Biochemist: A tryptophan on a strand is the landmark of this site on the bulb-type lectin domain of S-locus-specific glycoprotein BS29-2, from Brassica oleracea var. alboglabra. The binder is a nanobody, and both chains are numbered sequentially, without an antibody scheme.

The target is: TLSSIESLKISNSRTLVSPGNVLELGFFRTPSSSRWYLGMWYKKLSERTYVWVANRDNPLSCSIGTLKISNMNLVLLDHSNKSLWSTNHTRGNERSPVVAELLANGNFVLRDSNKNDRSGFLW

The starting nanobody is: QLQLVESGGGLVQAGGSMRLSCAASGSGSTIVAGWHRQAPGKQRELVAAIINGKKFEDDSVKGRFTISRDNTKNTVYLQMNSLKVEDTAVYYCARLGPPGPFKFYWGQGTQVTVSS

Computed backbone of the complex, before any changes:
């Protein structure tokens, strides 16, 4: 899980891995350019092929990028703190802690950390 | 909403063959389709996938299982040959569906039982 005080950054190479080591979510770049993306792939496959890309149409132009929770939403920020992608939801209680989780079924969700079922999903 | 229905499961003797089908109905084409399985007491695991036209197979089934897709019927298949008792599981098809770039849709599952 990714808590509200944590972040994924290109610089720390951190990823989220689903239960059972099936899916992995993290930053990657194209070999032929300095463009960076946040995406998801099957962890066991030797040739990394991305099943999902958050900022497909809005690449990071350099190796500085951050995925974090801000105002109860996931946001992907570039080097200028410009949001390139976000969940942009309005659900939930402002006082409830929020986590991002890559579920065993492959879904990447934002949920109330006090609720561990679908009733806690905010996005 | 994308709806997936698996079929083709059942009982088969070790060494035998079986073909699973996953028919999709609903909106849009997808570039990711896969078969997963869950044996009793274990977590669901990837068996085979088609991602952007390329086929991938888990090492445990490589050479024995083949994933394929018929776009005219919007159906994905898993051909299972040389079945082993350890292949016994509920098999689920999965697709990553539009318009949500990260939402997997799953079928109800079909039981495959391999007897010795």
């Amino acid at each position: 899980t990714l808590s509200s005080i944590e972040s994924l950054k290109i610089s720390n190479s951190r990823t989220l891995v689903s239960p059972g080591n099936v899916l992995e979510l993290g930053f990657f770049r194209t070999p032929s350019s300095s463009r960076w993306y946040l995406g998801m792939w099957y962890k066991k496959l030797s040739e990394r092929t991305y099943v999902w890309v958050a900022n497909r149409d809005n690449p990071l132009s350099c190796s500085i990028g951050t995925l974090k929770i801000s105002n109860m939403n996931l946001v992907l920020l570039d080097h200028s703190n410009k949001s390139l992608w976000s969940t942009n939801h309005t659900r939930g209680n402002e006082r409830s802690p929020v986590v991002a989780e890559l579920l065993a079924n492959g879904n990447f969700v934002l949920r109330d950390s006090n609720k561990n079922d679908r009733s806690g999903f905010l996005w | 909403q994308l709806q997936l229905v698996e079929s083709g499961g059942g009982l088969v003797q070790a060494g035998g063959s079986m073909r699973l089908s996953c028919a999709a109905s609903g909106s849009g084409s997808t570039i990711v389709a896969g078969w997963h399985r869950q044996a009793p007491g274990k977590q669901r695991e990837l068996v085979a996938a088609i991602i952007n036209g390329k086929k991938f197979e888990d090492d445990s089934v490589k050479g024995r299982f083949t994933i394929s897709r018929d776009n005219t019927k919007n159906t994905v298949y898993l051909q299972m040959n040389s079945l082993k008792v350890e292949d016994t599981a509920v098999y689920y098809c999965a697709r990553l569906g539009p318009p949500g770039p990260f939402k997997f849709y799953w079928g109800q599952g079909t039981q495959v039982t391999v007897s010795s």

How do they meet?

Structural biologist: The binder's CDR3 lies against target Trp52 and Trp123, while CDR1, CDR2 and part of the framework cover the stretch from target Tyr42 to Val51. Every structure and outcome here is a computed view of the interface, with nothing measured at the bench.

Biochemist: What comes of tryptophan in place of Leu96 and isoleucine in place of Pro101, both in the binder's CDR3?

Structural biologist: The pair is predicted to impair binding. Both original residues rest on target Trp52, and the proline's backbone hydrogen-bonds to it. The mutant cannot be placed reliably, so crowding by the larger side chains is only a guess.

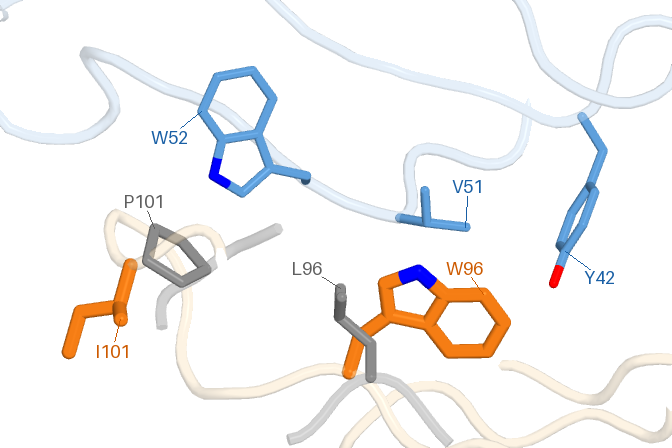
Tryptophan in place of Leu96 and isoleucine in place of Pro101, with old side chains gray, new ones orange, and target Tyr42, Val51 and Trp52 blue. In every panel, a dashed line is a polar contact in that particular model; the description keeps to bonds found in a majority of the models.

Biochemist: And arginine in place of Lys103, in the same loop?

Structural biologist: It ranks about level with the start. Either side chain only grazes target Asn107, and an added contact between binder Lys54 and target Glu47 brings no evident benefit.

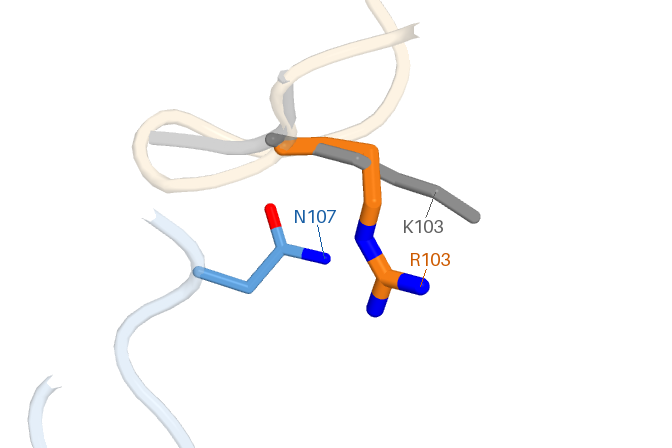
Arginine in place of Lys103, beside target Asn107.

Biochemist: What about proline in place of Phe102 with leucine in place of Lys103?

Structural biologist: The ranking hardly moves. Proline keeps phenylalanine's contacts with target Trp52 and Trp123 and adds Met40 and Phe108, while leucine settles against target Asn107. Target Trp52 gains a hydrogen bond from the backbone of binder Gly100 but loses binder Leu96. The contacts don't explain why this broader fit earns nothing.

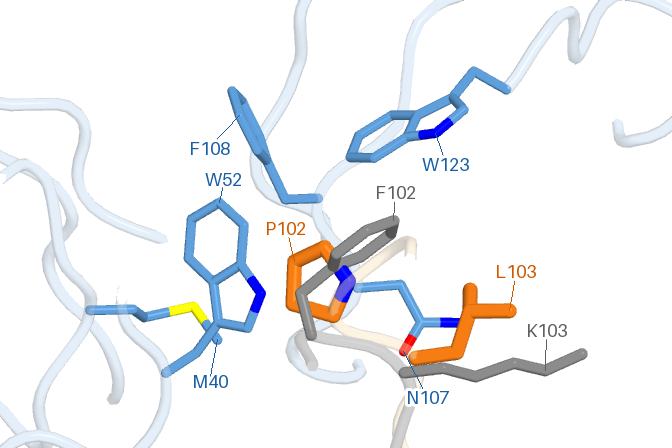
Proline in place of Phe102 and leucine in place of Lys103, with target Met40, Trp52, Asn107, Phe108 and Trp123.

Biochemist: Suppose CDR3 takes aspartate in place of Pro98 and arginine in place of Pro101.

Structural biologist: Predicted binding is much the same. Position 98 has no lasting contact either way. Arginine gives up the proline's hold on target Trp52 and hydrogen-bonds to the backbone of target Leu122. Elsewhere, binder Phe104 takes over from Ile51 against target Val51, among other shifts, so gains and losses may cancel.

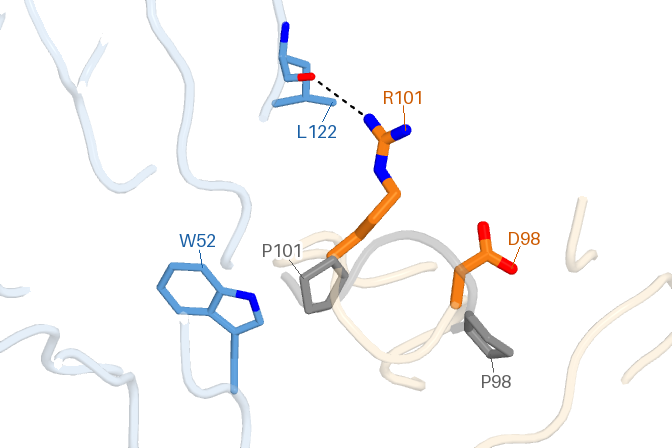
Arginine in place of Pro101 and aspartate in place of Pro98, with target Trp52 and Leu122.

Biochemist: Over in CDR2, how does alanine in place of Ile51 fare?

Structural biologist: It ranks lower than the start. Isoleucine spans target Tyr42, Thr49 and Val51, and a lone methyl group probably cannot fill that space. No dependable pose emerges to confirm it.

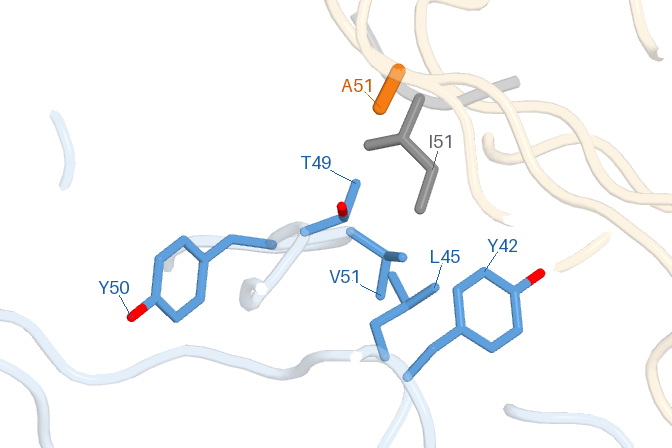
Alanine in place of Ile51, with target Tyr42, Leu45, Thr49, Tyr50 and Val51.

Biochemist: And tyrosine in place of Phe56, also in CDR2?

Structural biologist: That trial is a draw. The ring still leans on target Leu45, and its packing against target Thr49 becomes a hydrogen bond. That may be offset elsewhere, as binder Ile51 leaves target Val51 and binder Lys103 nears the similarly charged target Arg118.

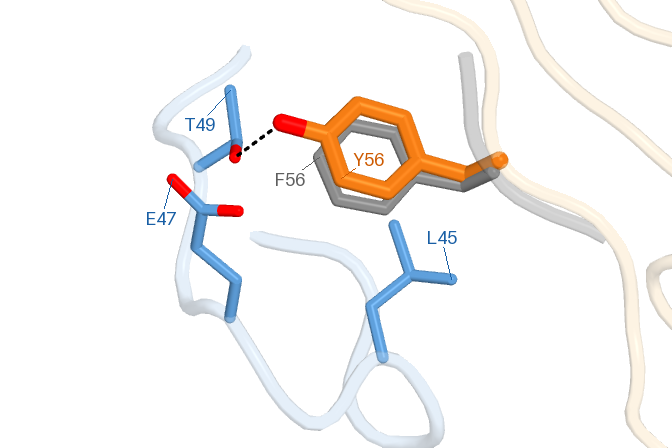
Tyrosine in place of Phe56, with target Leu45, Glu47 and Thr49.

Biochemist: What of glutamate in place of Ala49 in CDR2, with tyrosine in place of Leu96 in CDR3?

Structural biologist: Together they are predicted to impair binding. The alanine just brushes target Tyr42, and the leucine meets target Trp52. A buried charge or an oversized ring could be responsible, but the new arrangement is uncertain and neither mutation is tested alone.

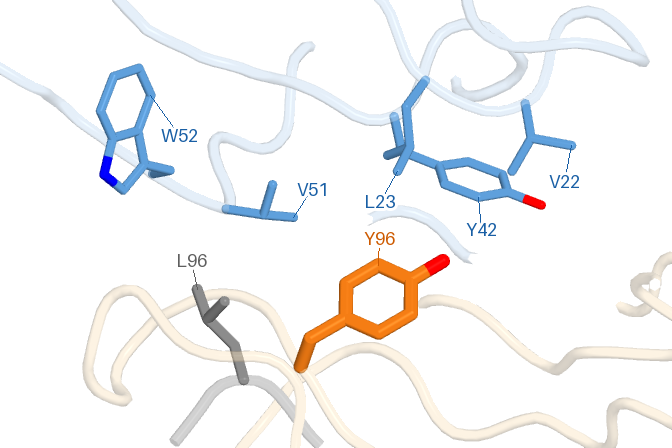
Tyrosine in place of Leu96, with target Val22, Leu23, Tyr42, Val51 and Trp52.

Biochemist: How about asparagine in place of Phe104, in CDR3?

Structural biologist: The design ranks lower, with no trustworthy placement. Phenylalanine lies over target Gly106 while its backbone hydrogen-bonds to target Asn107. Glycine leaves room for a flat ring, which a small polar amide probably replaces poorly.

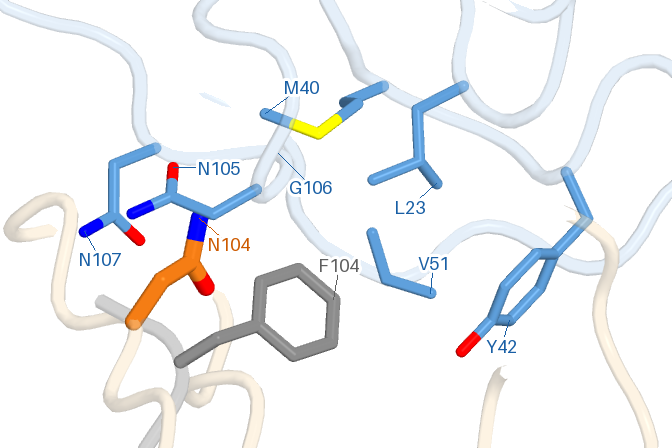
Asparagine in place of Phe104, with target Leu23, Met40, Tyr42, Val51, Asn105, Gly106 and Asn107.

Biochemist: And glutamate in place of Lys103?

Structural biologist: Reversing that charge is predicted to impair binding. Lysine only skims target Asn107, and the mutant's position is unresolved, so the contacts don't explain the loss.

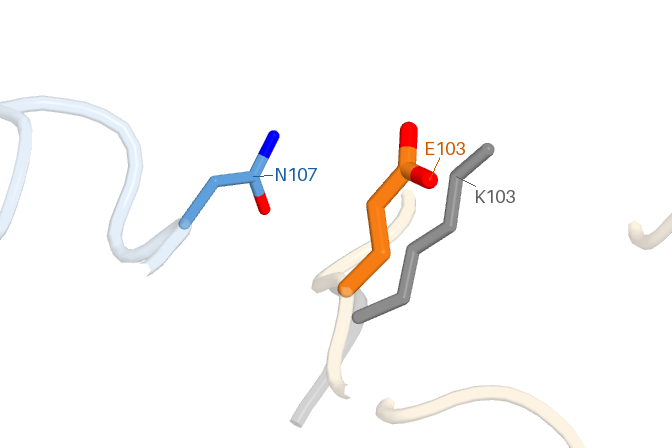
Glutamate in place of Lys103, beside target Asn107.

Biochemist: What happens with tryptophan in place of Phe56 and isoleucine in place of Phe102?

Structural biologist: They rank alongside the start. Tryptophan lies against target Lys44 and Leu45, leaving Thr49. Isoleucine loses target Trp123 but fits among Met40, Trp52 and Phe108, bonding backbone to backbone with the last. Meanwhile framework His36 loses its hydrogen bond and packing with target Tyr42, which may cancel any gain.

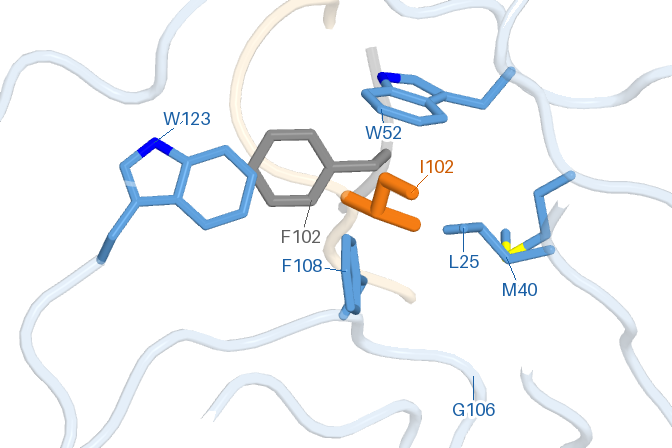
Isoleucine in place of Phe102, with target Leu25, Met40, Trp52, Gly106, Phe108 and Trp123.

Biochemist: What does glutamate in place of Asp58 do in CDR2?

Structural biologist: It leaves the ranking essentially unchanged. Aspartate's salt bridge to target Lys44 gives way to glancing contact with Lys44 and Leu45, and the bridge from binder Lys54 to target Glu47 also goes. That suggests these charge pairs contribute little.

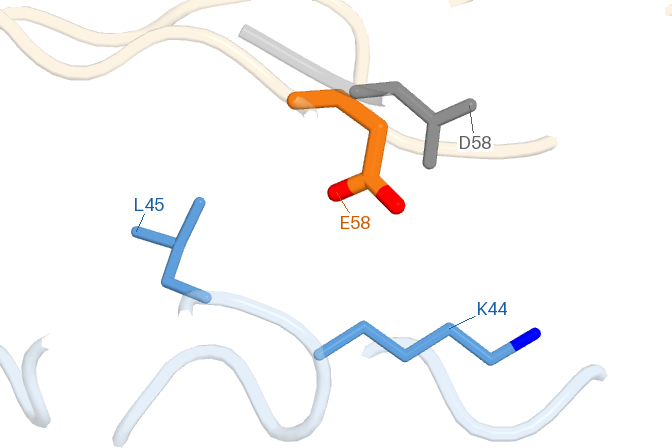
Glutamate in place of Asp58, with target Lys44 and Leu45.

Biochemist: And tryptophan in place of Ile51 with lysine in place of Asp58?

Structural biologist: This variant ranks lower and finds no convincing pose. Tryptophan may be too bulky for isoleucine's seat on target Tyr42, Thr49 and Val51, and lysine could repel target Lys44, the aspartate's partner. The trial cannot separate those possibilities.

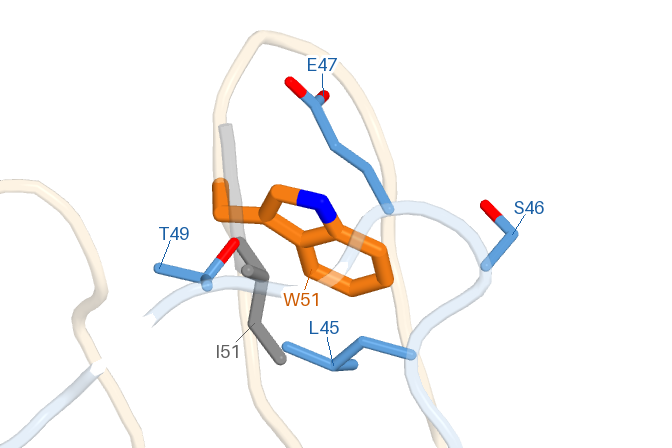
Tryptophan in place of Ile51, with the old binder laid onto the new pose, near target Leu45, Ser46, Glu47 and Thr49.

Biochemist: How do tryptophan in place of Phe102 and threonine in place of Lys103 fare?

Structural biologist: They are predicted to impair binding, so the start remains the best design so far. The larger ring may not fit against target Trp52 and Trp123, or branched threonine may distort the loop near target Asn107. The modelled complex is too uncertain to say.

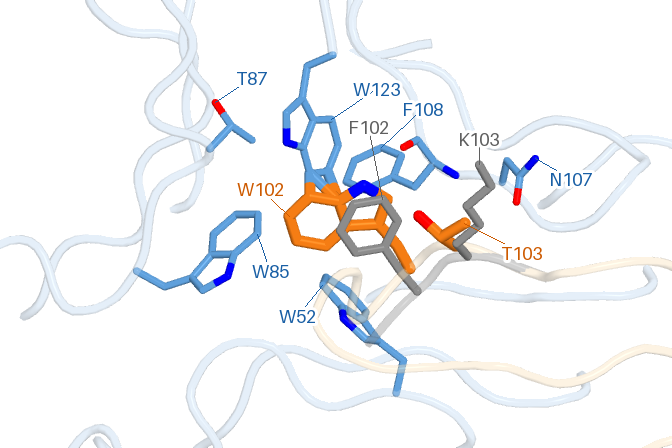
Tryptophan in place of Phe102 and threonine in place of Lys103, with target Trp52, Trp85, Thr87, Asn107, Phe108 and Trp123.

Biochemist: What about tyrosine in place of Val32, in CDR1, with methionine in place of Phe102?

Structural biologist: This pair is predicted to improve binding, and both mutations carry forward. Tyrosine keeps valine's contact with target Val51 and also reaches target Tyr42, packing and hydrogen-bonding there. Flexible methionine stays on target Trp52 and trades Trp123 for Met40 and Phe108. The backbone of binder Gly100 bonds to target Trp52 as binder Leu96 lets go. Similar CDR3 changes earn nothing in earlier trials, which hints at the tyrosine, but nothing isolates it.

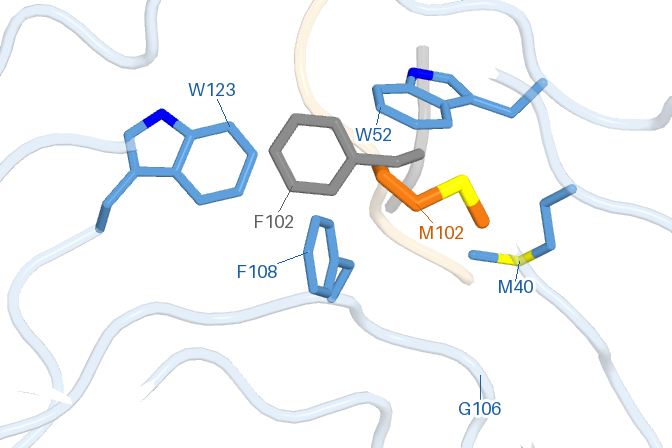
Methionine in place of Phe102, with target Met40, Trp52, Gly106, Phe108 and Trp123.

Biochemist: On that background, what does glutamine in place of Lys103 do?

Structural biologist: It roughly ties with the best design so far and is not kept. Like lysine, glutamine scarcely reaches target Asn107, so the positive charge seems dispensable here.

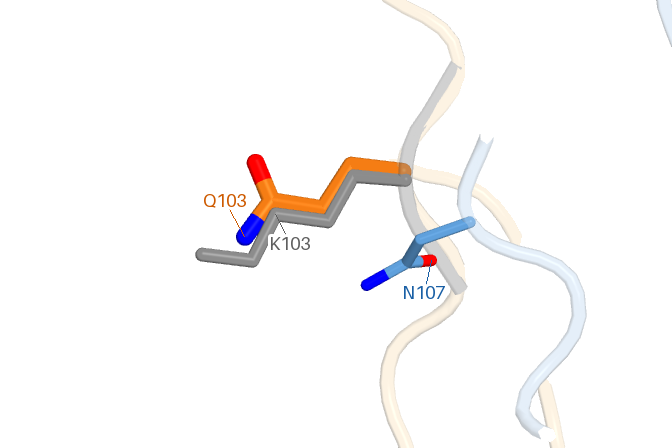
Glutamine in place of Lys103, beside target Asn107.

Biochemist: And asparagine in place of Phe56 with proline in place of Met102?

Structural biologist: That design ranks far higher and becomes the best design so far. Asparagine keeps the contact with target Leu45 and drops Thr49. Proline holds target Met40, Trp52 and Phe108 and regains Trp123. Its compact ring may suit this hydrophobic cluster while stiffening the loop. Yet the same proline gives no gain earlier beside Leu103, so the benefit may depend on Asn56 or the surrounding binder sequence.

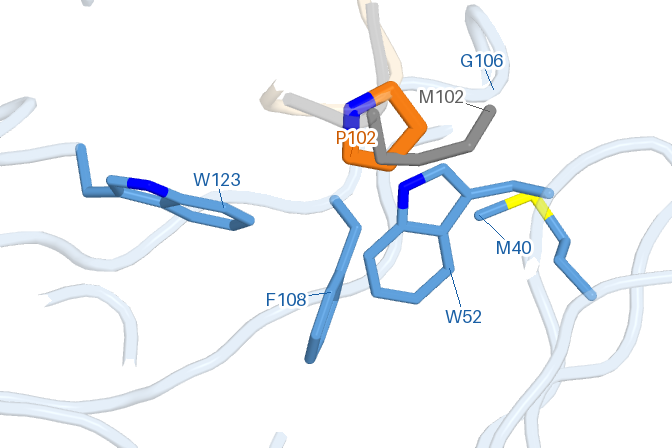
Proline in place of Met102, with target Met40, Trp52, Gly106, Phe108 and Trp123.

Biochemist: What comes of arginine in place of Lys103 in this design?

Structural biologist: Here it is predicted to improve binding, and it stays. Where lysine merely grazes target Asn107, arginine lies against it and hydrogen-bonds to the backbones of target Phe108 and Trp123. The same mutation is neutral in the starting design, so the intervening changes, perhaps the neighbouring proline, seem to bring it within reach.

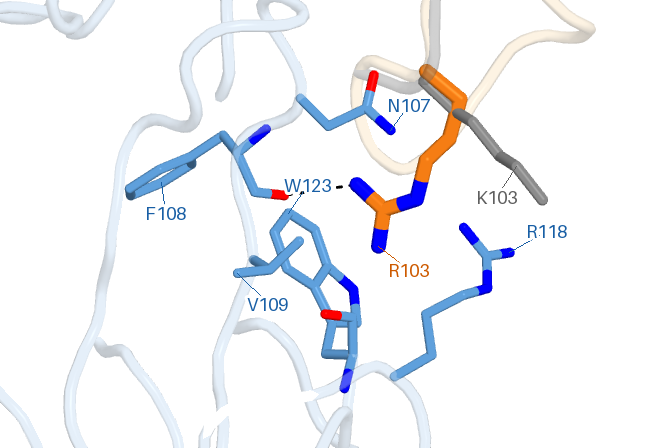
Arginine in place of Lys103, with target Asn107, Phe108, Val109, Arg118 and Trp123.

Biochemist: How about tyrosine in place of Pro101 with valine in place of Phe104?

Structural biologist: The result ranks far lower and has no reliable pose. By now the proline rests on target Trp123, and the phenylalanine covers target Leu23 and Gly106 with a backbone bond to Asn107. Lost loop rigidity, lost aromatic surface or both could account for the fall.

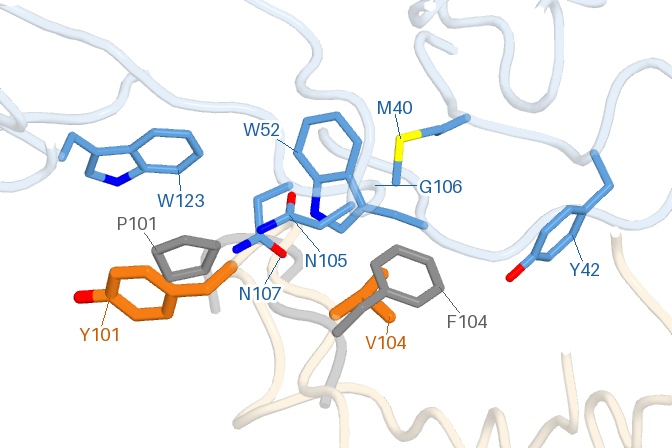
Valine in place of Phe104 and tyrosine in place of Pro101, with target Met40, Tyr42, Trp52, Asn105, Gly106, Asn107 and Trp123.

Biochemist: Which design comes out best overall?

Structural biologist: The one carrying Tyr32, Asn56, Pro102 and Arg103. It ranks far higher than the start, and its interface is predicted with confidence.

Its sequence is: QLQLVESGGGLVQAGGSMRLSCAASGSGSTIYAGWHRQAPGKQRELVAAIINGKKNEDDSVKGRFTISRDNTKNTVYLQMNSLKVEDTAVYYCARLGPPGPPRFYWGQGTQVTVSS

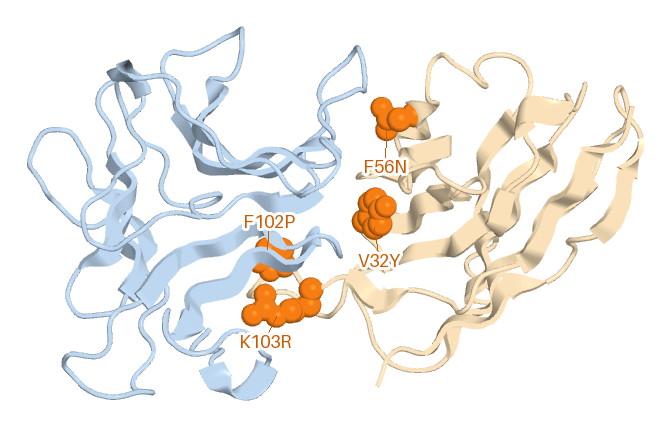
The whole final complex, with the target pale blue, the binder pale orange and the side chains that differ from the start as orange spheres.

Biochemist: So what does this target want from a binder?

Structural biologist: The predictions favor a CDR3 fitted to the hydrophobic cluster of target Met40, Trp52, Phe108 and Trp123. That means compact prolines at binder positions 101 and 102, an arginine at 103 that in this setting reaches the target's backbone, and an aromatic ring at 104 over target Leu23 and Gly106.

Around target Tyr42, they favor a binder with a hydrogen-bonding aromatic at 32 and a medium-sized hydrophobic residue at 51, supported by framework His36 and Leu46. Framework Trp106 holds target Asn105, though these framework positions go untested. Binder position 56 needs no ring, and the CDR2 salt bridges appear secondary.

They disfavor alanine at 51, glutamate at 103 and asparagine at 104. Large aromatics at 96, tryptophan at 51 or 102, and replacing Pro101 and Phe104 together also look worth avoiding, though that evidence comes only from paired mutations.